# Minibinder mutations against a nematode TRM112-like protein

An arginine on a target helix stands out at this site, where it pairs with aspartates of the starting binder beside a stretch of hydrophobic surface. The target is the multifunctional methyltransferase subunit TRM112-like protein from Nematoda, and the binder is a 64-residue design with two helices. All structures and outcomes here are predictions of interface quality, with no experiment behind them.

Target: MKLLVHNFLSSKFLKGVLNGYPLKLVATKVTRQETDFQPAFLVRMVPRLDWAALRMATQSVVPDLVLPEALPDQWESDEPFLRSIHRALMETEIEEGVLQCPETGREFTISEGIPNMLAREDELA

Starting binder: GRKIKELLFEAFMMMLDNFIDFMDDFTKDEKDDDASEDDYKMFQKMLKMLKKFEKFFDEIEKEE

The predicted pose of the binder on its target:
Amino acid sequence: MKLLVHNFLSSKFLKGVLNGYPLKLVATKVTRQETDFQPAFLVRMVPRLDWAALRMATQSVVPDLVLPEALPDQWESDEPFLRSIHRALMETEIEEGVLQCPETGREFTISEGIPNMLAREDELA
Amino acid sequence: GRKIKELLFEAFMMMLDNFIDFMDDFTKDEKDDDASEDDYKMFQKMLKMLKKFEKFFDEIEKEE
Repeated sequence: MKLLVHNFLSSKFLKGVLNGYPLKLVATKVTRQETDFQPAFLVRMVPRLDWAALRMATQSVVPDLVLPEALPDQWESDEPFLRSIHRALMETEIEEGVLQCPETGREFTISEGIPNMLAREDELA
Repeated sequence: GRKIKELLFEAFMMMLDNFIDFMDDFTKDEKDDDASEDDYKMFQKMLKMLKKFEKFFDEIEKEE
């Protein structure tokens, strides 16, 4: 699972869950997978992210990468900044771990980089 | 070749854009709390497809 995908995952579809976001991430195996740097994509993508959720996940699984609390001025042309985002979003792979609903504690296993978000019909809102 | 690799990367980027648009409708819109069983099964299929595409693209990148 990439951190980009994590940023958009929610457990709001479960009974008794108001927000279900962000999912708590407990990574047991993390790898780095180098990919081509695509600044135009990052410029389009960053405004669609929940920045606080990305910072928290990055601190948890990429502790040597510090993202700023807010987007810096002229960040769209700041290549070092865009490369930090690229490393966090696109090059960080959670191979094994758990996603946990922040309200109920319902767990979703990550296996081979794929979170299993399937739920029983009686769990659905 | 390099042109094919660029086209596959652009296809992957479009697939991510579509996934994000789906998730915005599915989970972050407060008016769409009533997702159908088929919608969240599609969500799981999209996660699997994204992973397969990532693995395929990563294999092509390593051939350089």

The arginine is Arg48. Binder helix 1 runs past it and the target's Leu4, Phe8, Phe41 and Arg44, while helix 2 lies along the target loop from Gly113 to Ala119. Each mutant is built on, and compared with, the working design, meaning the best so far. Mutations always refer to the binder.

1. p.Phe9Tyr + p.Leu16Phe + p.Phe43Tyr + p.Gln44Glu is predicted to be strongly deleterious. The mutant cannot be placed reliably on the target. Originally, Phe9 rests on target Gln38, Leu16 on target Leu4, and Phe43 on target Leu9 and Met117, while Gln44 hydrogen-bonds to the backbone of target Pro115 and Met117. Added bulk, added hydroxyls or the loss of the amide donor could each be responsible.

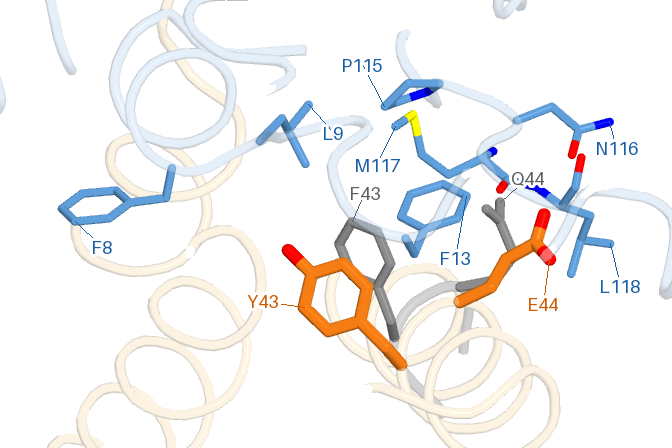
Gln44Glu and Phe43Tyr laid onto the earlier pose near target Leu9, Pro115 and Met117, with old side chains gray, new ones orange and target residues blue. Dashes in these pictures mark polar contacts in a single prediction; the text counts only contacts that most of the models share.

2. p.Leu16Ala is predicted to bind far worse. Leu16 sits in helix 1 against target Leu4, and with alanine there the model finds no convincing complex. A methyl group probably cannot span the distance, leaving a hydrophobic gap.

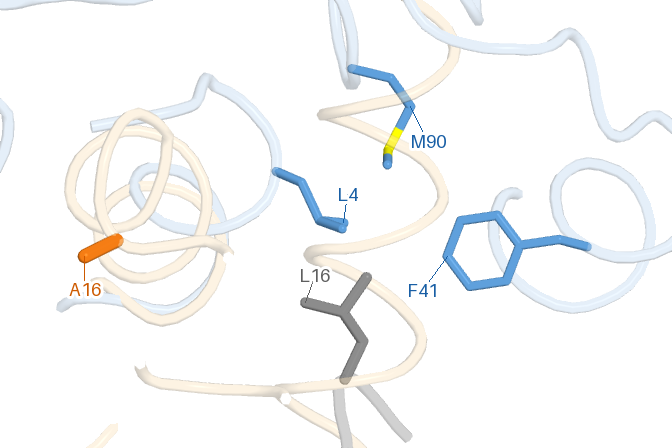
Leu16Ala laid onto the earlier pose, with target Leu4, Phe41 and Met90.

3. p.Phe9Val + p.Met13Gln + p.Thr27Ser is predicted to diminish binding. These helix 1 positions originally touch target Gln38, Phe41 and Ser10, respectively, and the mutant's pose is uncertain. Each replacement removes nonpolar surface, but their effects cannot be separated.

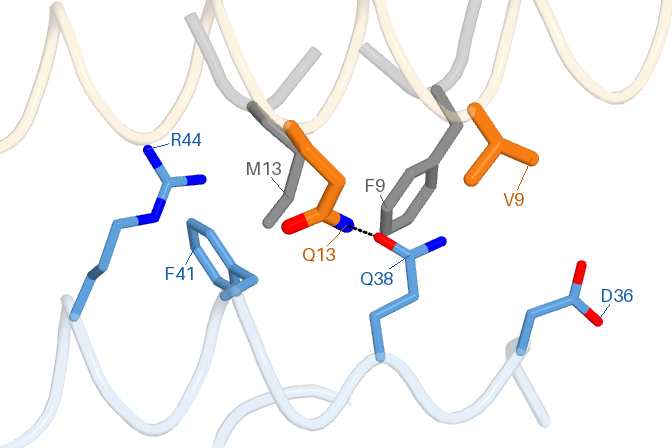
Met13Gln and Phe9Val near target Gln38, Phe41 and Arg44.

4. With p.Asp21Val + p.Phe43Tyr + p.Gln44Val + p.Glu61Lys, predicted binding is greatly reduced. No dependable pose emerges. Valine can reproduce neither the salt bridge from Asp21 to target Arg48 nor the side-chain hydrogen bonds of Gln44. Lys61 could in principle relieve repulsion from target Asp36, but any such benefit is hidden in this combination.

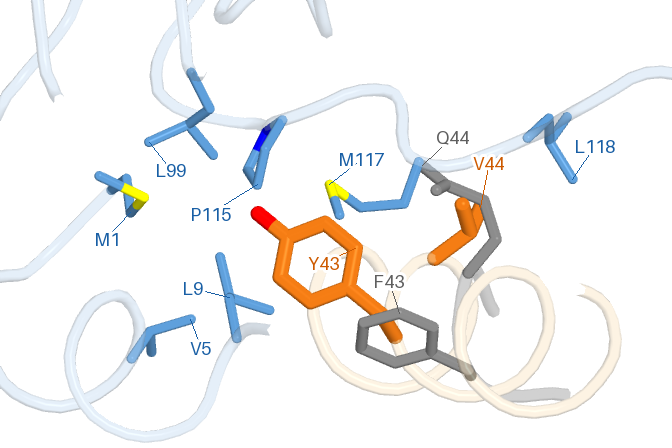
Phe43Tyr and Gln44Val laid onto the earlier pose, with target Leu9, Pro115 and Met117.

5. p.Met13Ala is predicted to be beneficial. Alanine still touches target Phe41, as methionine did, and the smaller side chain may let helix 1 settle more comfortably. Binder Phe9 now reaches Phe41 too, Asp17 gains a salt bridge to target Arg48, and Lys48 meets target Ile114, although Tyr40 loses its hold on target Leu118 and Ala119. This becomes the working design.

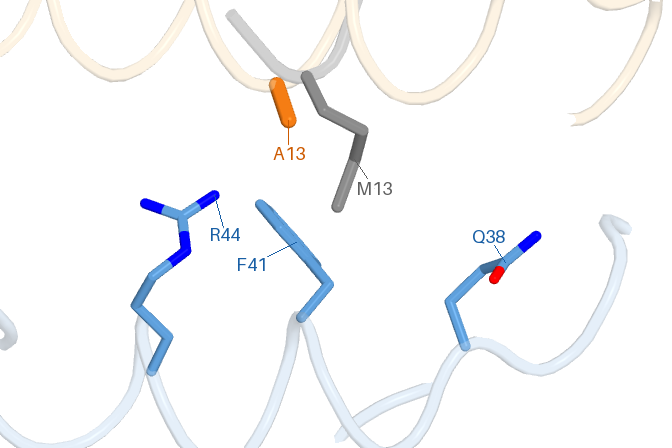
Met13Ala beside target Gln38, Phe41 and Arg44.

6. p.Leu50Met is predicted to be very harmful. Leu50, in helix 2, has no lasting contact with the target, yet the mutant has no trustworthy pose. The contacts do not explain this, though disturbed packing between the binder's helices is one possibility.

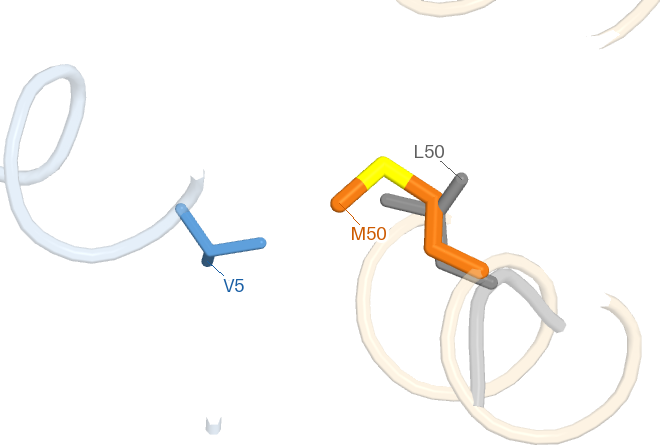
Leu50Met with target Val5.

7. p.Asp21Phe is predicted to bind worse. Asp21 forms a salt bridge with target Arg48, and the phenylalanine mutant cannot be positioned with confidence. Aromatic rings can stack against arginine, but here the negative charge appears to be the better partner.

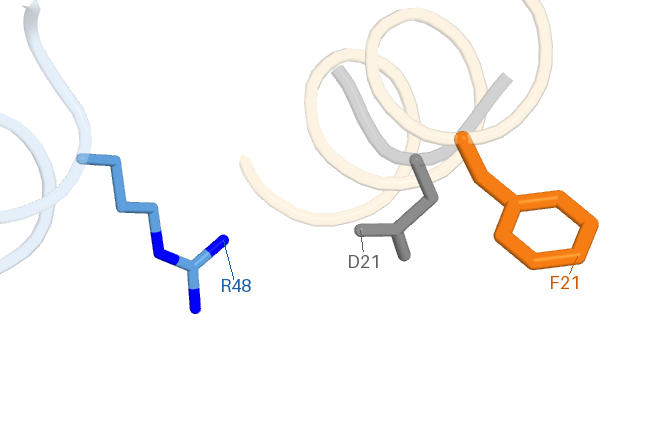
Asp21Phe with target Arg48.

8. p.Glu10Asp + p.Lys31Glu + p.Asp34Lys + p.Tyr40Leu is predicted to boost binding. In helix 2, Tyr40 lay against target Phe13 and Leu124. Leu40 keeps these contacts and adds Leu118 and Ala119, suggesting that a branched aliphatic side chain fits this hydrophobic patch well. The other positions previously made no steady contact; Asp10 now grazes target Arg44, Lys34 grazes target Ala125, and Glu31 stays clear. Helix 1 also gains some packing and loses some, so leucine cannot be given sole credit. All four mutations are carried forward.

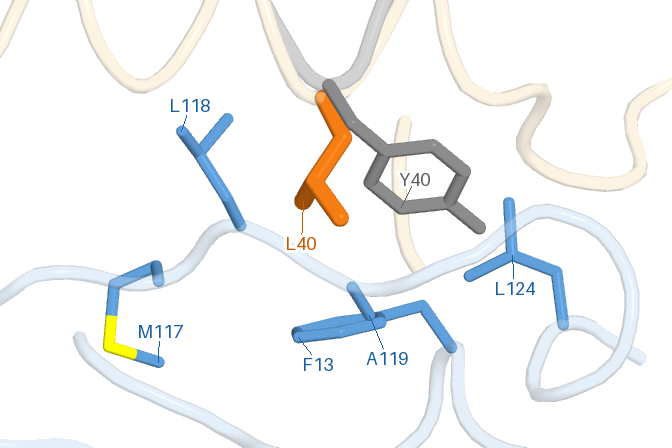
Tyr40Leu among target Phe13, Leu118, Ala119 and Leu124.

9. p.Asp21Lys + p.Met23Ile + p.Lys41Glu + p.Glu54Asn is predicted to diminish binding sharply. The model gives no reliable arrangement. Lys21 puts a positive charge where target Arg48 had an acidic partner, and Asn54 lacks the charge that paired Glu54 with target Lys2. Both are plausible causes, though changes to Met23, on target Ser10, and Lys41, which brushes target Leu118, may contribute.

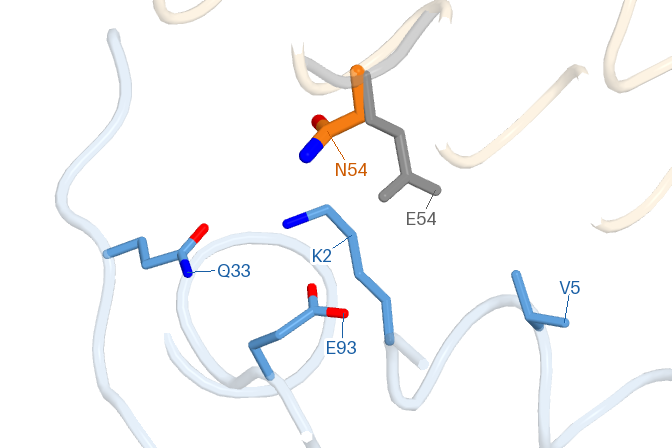
Glu54Asn near target Lys2 and Glu93.

10. p.Glu37Pro is predicted to be neutral. Glu37 makes a backbone hydrogen bond to target Glu121 but also brings like charges together. Proline gives up both interactions and rests on target Glu121 and Leu124. Gains and losses may cancel, and the working design keeps glutamate.

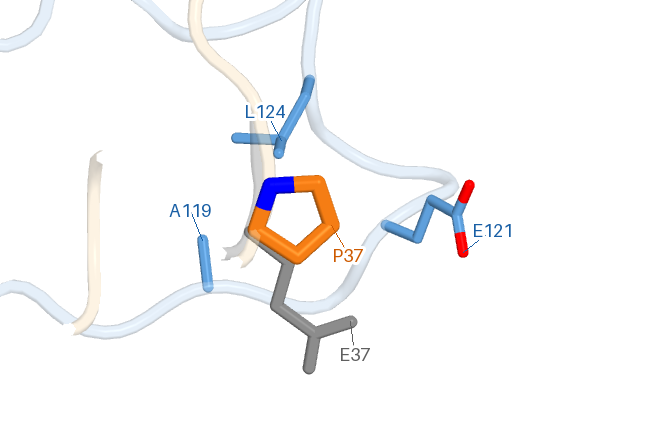
Glu37Pro with target Ala119, Glu121 and Leu124.

11. p.Lys51Leu is predicted to bind better. Lys51, in helix 2, forms a salt bridge with target Glu93 and lies over Gly113 and Ile114. Leucine abandons that bridge and nestles among target Val5, Ile114 and Pro115, while binder Leu47 gains contact with target Leu9 and Pro115. Covering this nonpolar surface seems worth more than the ion pair and a few contacts lost elsewhere. Leu51 joins the working design.

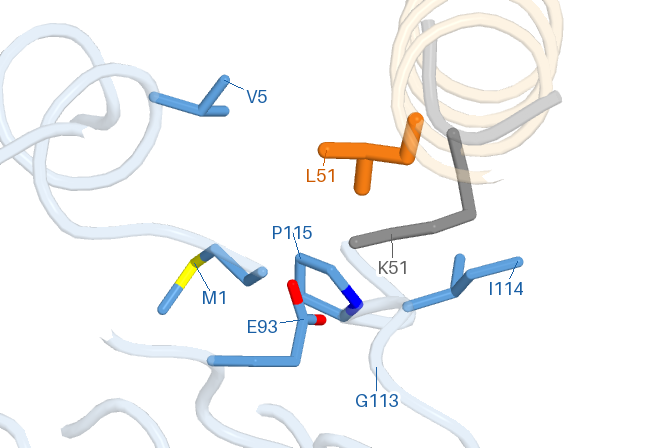
Lys51Leu among target Val5, Glu93, Ile114 and Pro115.

12. p.Phe9Tyr is predicted to be deleterious. Tyrosine touches target Gln38 and Phe41 just as phenylalanine does, and binder Phe12 and Ala13 even gain contacts, so the contacts leave the decline unexplained. The hydroxyl may shed water without finding a partner.

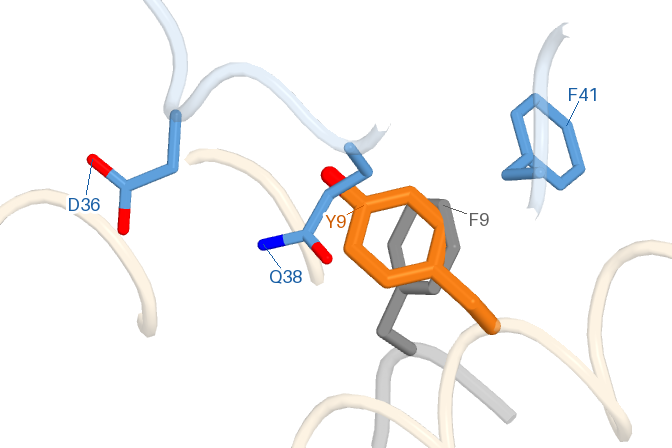
Phe9Tyr near target Asp36, Gln38 and Phe41.

13. For p.Phe9Leu + p.Ala13Ser + p.Lys55Ser, predicted binding is reduced. Binder Leu9 retains the contacts with target Gln38 and Phe41, but Ser13 only skims Phe41, and Ser55 loses the salt bridge to target Glu95. Helix 1 seems to shift: Asp10 replaces Asp17 as the partner of target Arg44, Phe12 gains packing, and Leu16 and Ile20 lose some. No single mutation can be blamed.

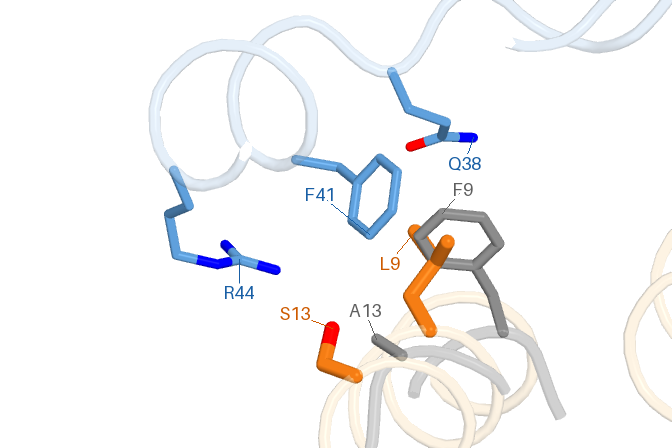
Phe9Leu and Ala13Ser with target Gln38, Phe41 and Arg44.

14. p.Phe12Tyr leaves predicted binding essentially unchanged. Binder Phe12 brushes target Phe41 and Met90, and tyrosine makes similarly faint contact with Leu4 and Met90. Such a loosely engaged position probably has room for a hydroxyl. The mutation is not kept.

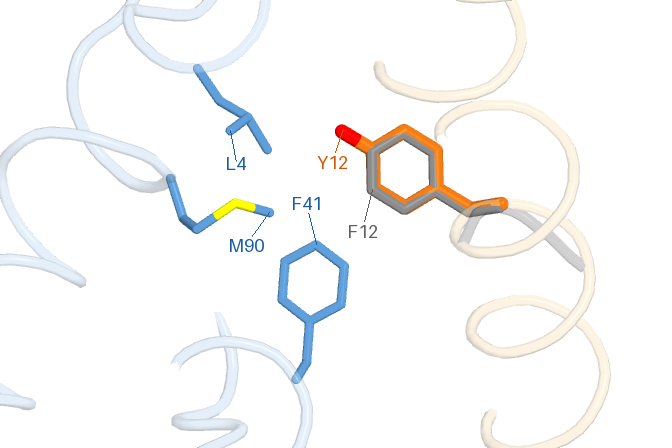
Phe12Tyr near target Leu4, Phe41 and Met90.

15. p.Gln44Asp is predicted to be harmful. Gln44 hydrogen-bonds to the backbone of target Pro115 and Met117 and lies against Asn116 and Leu118, whereas aspartate keeps only the Leu118 contact. Binder Leu47 and Lys48 also lose contacts with this loop. Aspartate is shorter and lacks a side-chain donor, and the missing donor could likewise have hurt the earlier mutants carrying glutamate or valine here.

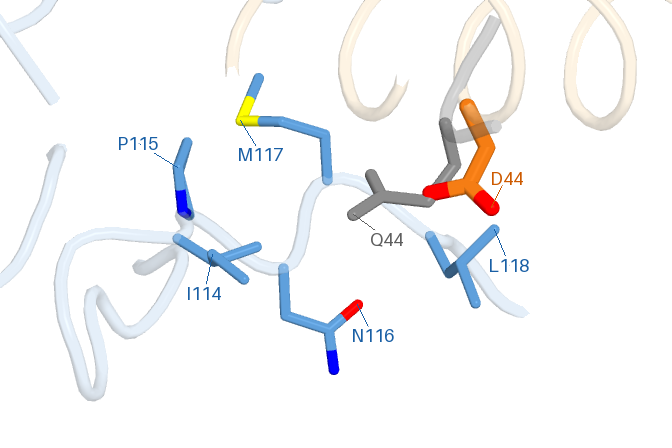
Gln44Asp beside the target loop from Ile114 to Leu118.

16. p.Asp29Glu is predicted to be harmless, with no clear gain. Both acids only graze target Lys12 from helix 1, so the extra methylene apparently matters little. Asp29 stays.

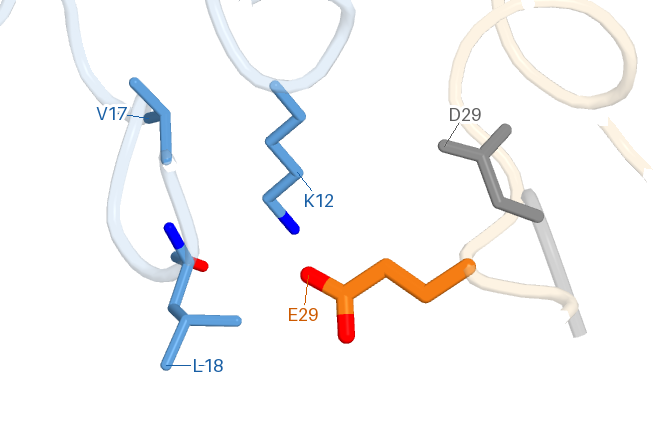
Asp29Glu with target Lys12, Val17 and Leu18.

17. p.Lys52Trp is predicted to bind worse. Lys52 leans on target Ile114, whereas tryptophan makes no persistent target contact. The rigid ring may be unable to follow the path of the flexible lysine, leaving its hydrophobic surface unused.

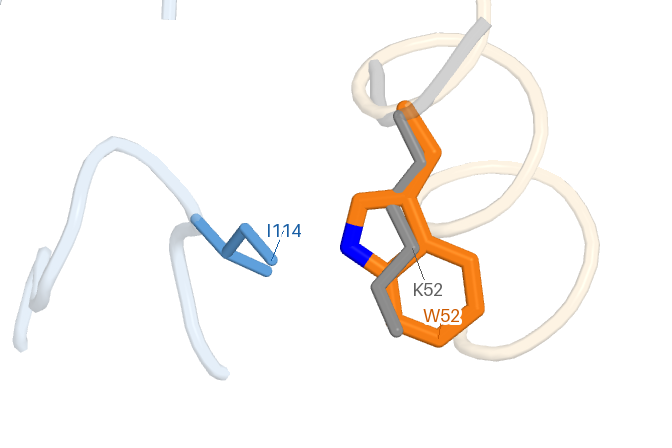
Lys52Trp with target Ile114.

18. With p.Lys48Ala, predicted binding is about the same. Binder Lys48 also rests on target Ile114, which alanine scarcely reaches. The contact seems dispensable, perhaps because Leu51 and Lys52 also cover that residue. The working design retains lysine.

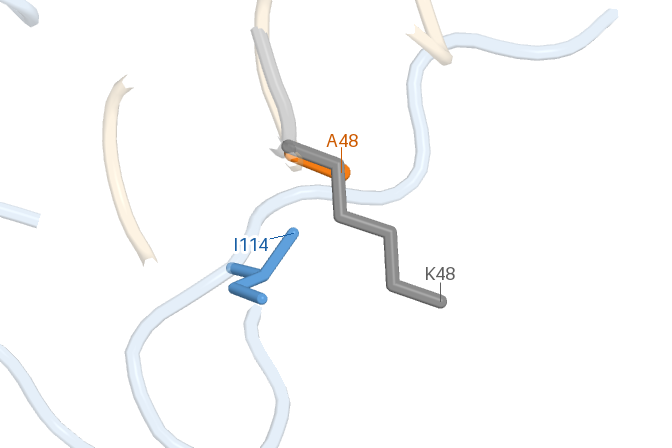
Lys48Ala with target Ile114.

19. p.Glu30Ala + p.Ala35Val + p.Phe53Tyr is predicted to be helpful. Glu30 had no steady contact, while Ala30 sits against target Lys12 and Phe13. In the binder's loop, Ala35 only grazed target Phe13 and Leu124; Val35 packs against Phe13 and forms a backbone-to-backbone hydrogen bond with target Ala125. Position 53 stays off the target, and binder Glu31 gains a salt bridge to target Lys12. Closer packing around Phe13 plausibly explains the gain, though no mutation is tested alone. All three are kept.

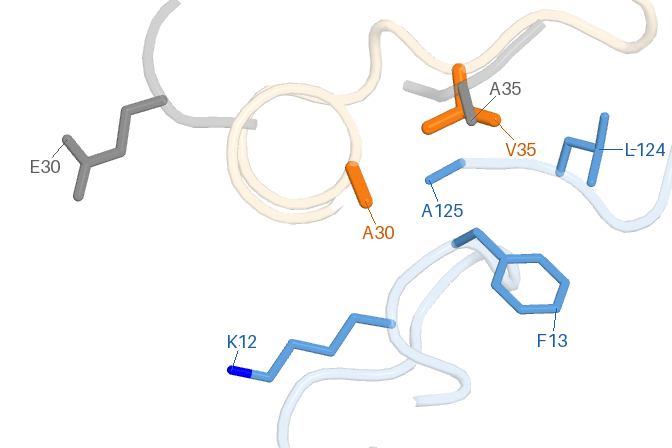
Ala35Val and Glu30Ala with target Lys12, Phe13, Leu124 and Ala125.

Mutant 19 is the best design overall, with a confidently modelled interface and far better predicted binding than the start. It carries p.Glu10Asp + p.Met13Ala + p.Glu30Ala + p.Lys31Glu + p.Asp34Lys + p.Ala35Val + p.Tyr40Leu + p.Lys51Leu + p.Phe53Tyr.

Final binder: GRKIKELLFDAFAMMLDNFIDFMDDFTKDAEDDKVSEDDLKMFQKMLKMLLKYEKFFDEIEKEE

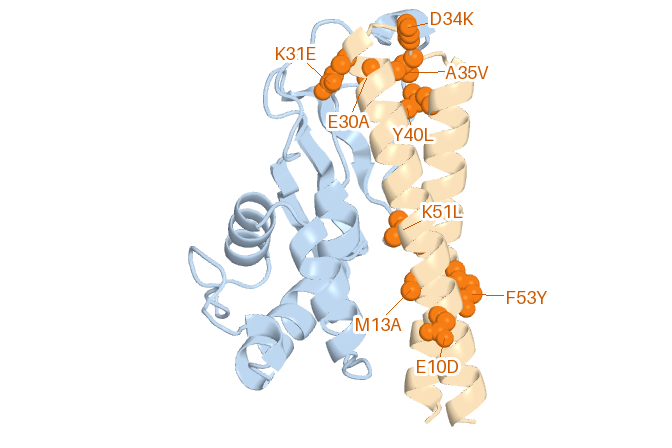
The final complex, with the target pale blue, the binder pale orange and side chains that differ from the start as orange spheres.

## What the target wants from a binder

On helix 1, the predictions favor phenylalanine at position 9 and a small alanine at 13 against target Phe41, with leucine at 16 reaching target Leu4. Aspartate is preferred at 21, opposite target Arg48, and Asp17 adds to this charged patch in the model.

On helix 2, they favor glutamine at 44 to bond with the target's loop backbone, and leucine at 51 to cover target Val5 and Ile114. Nonpolar residues at 30, 35 and 40 appear to suit target Phe13, though that evidence comes from combined mutations.

The predictions argue against tyrosine at binder position 9, alanine at 16, losing the acid at 21 or the amide at 44, methionine at 50 and tryptophan at 52. Positions 12, 29, 37 and 48 tolerate the substitutions tried.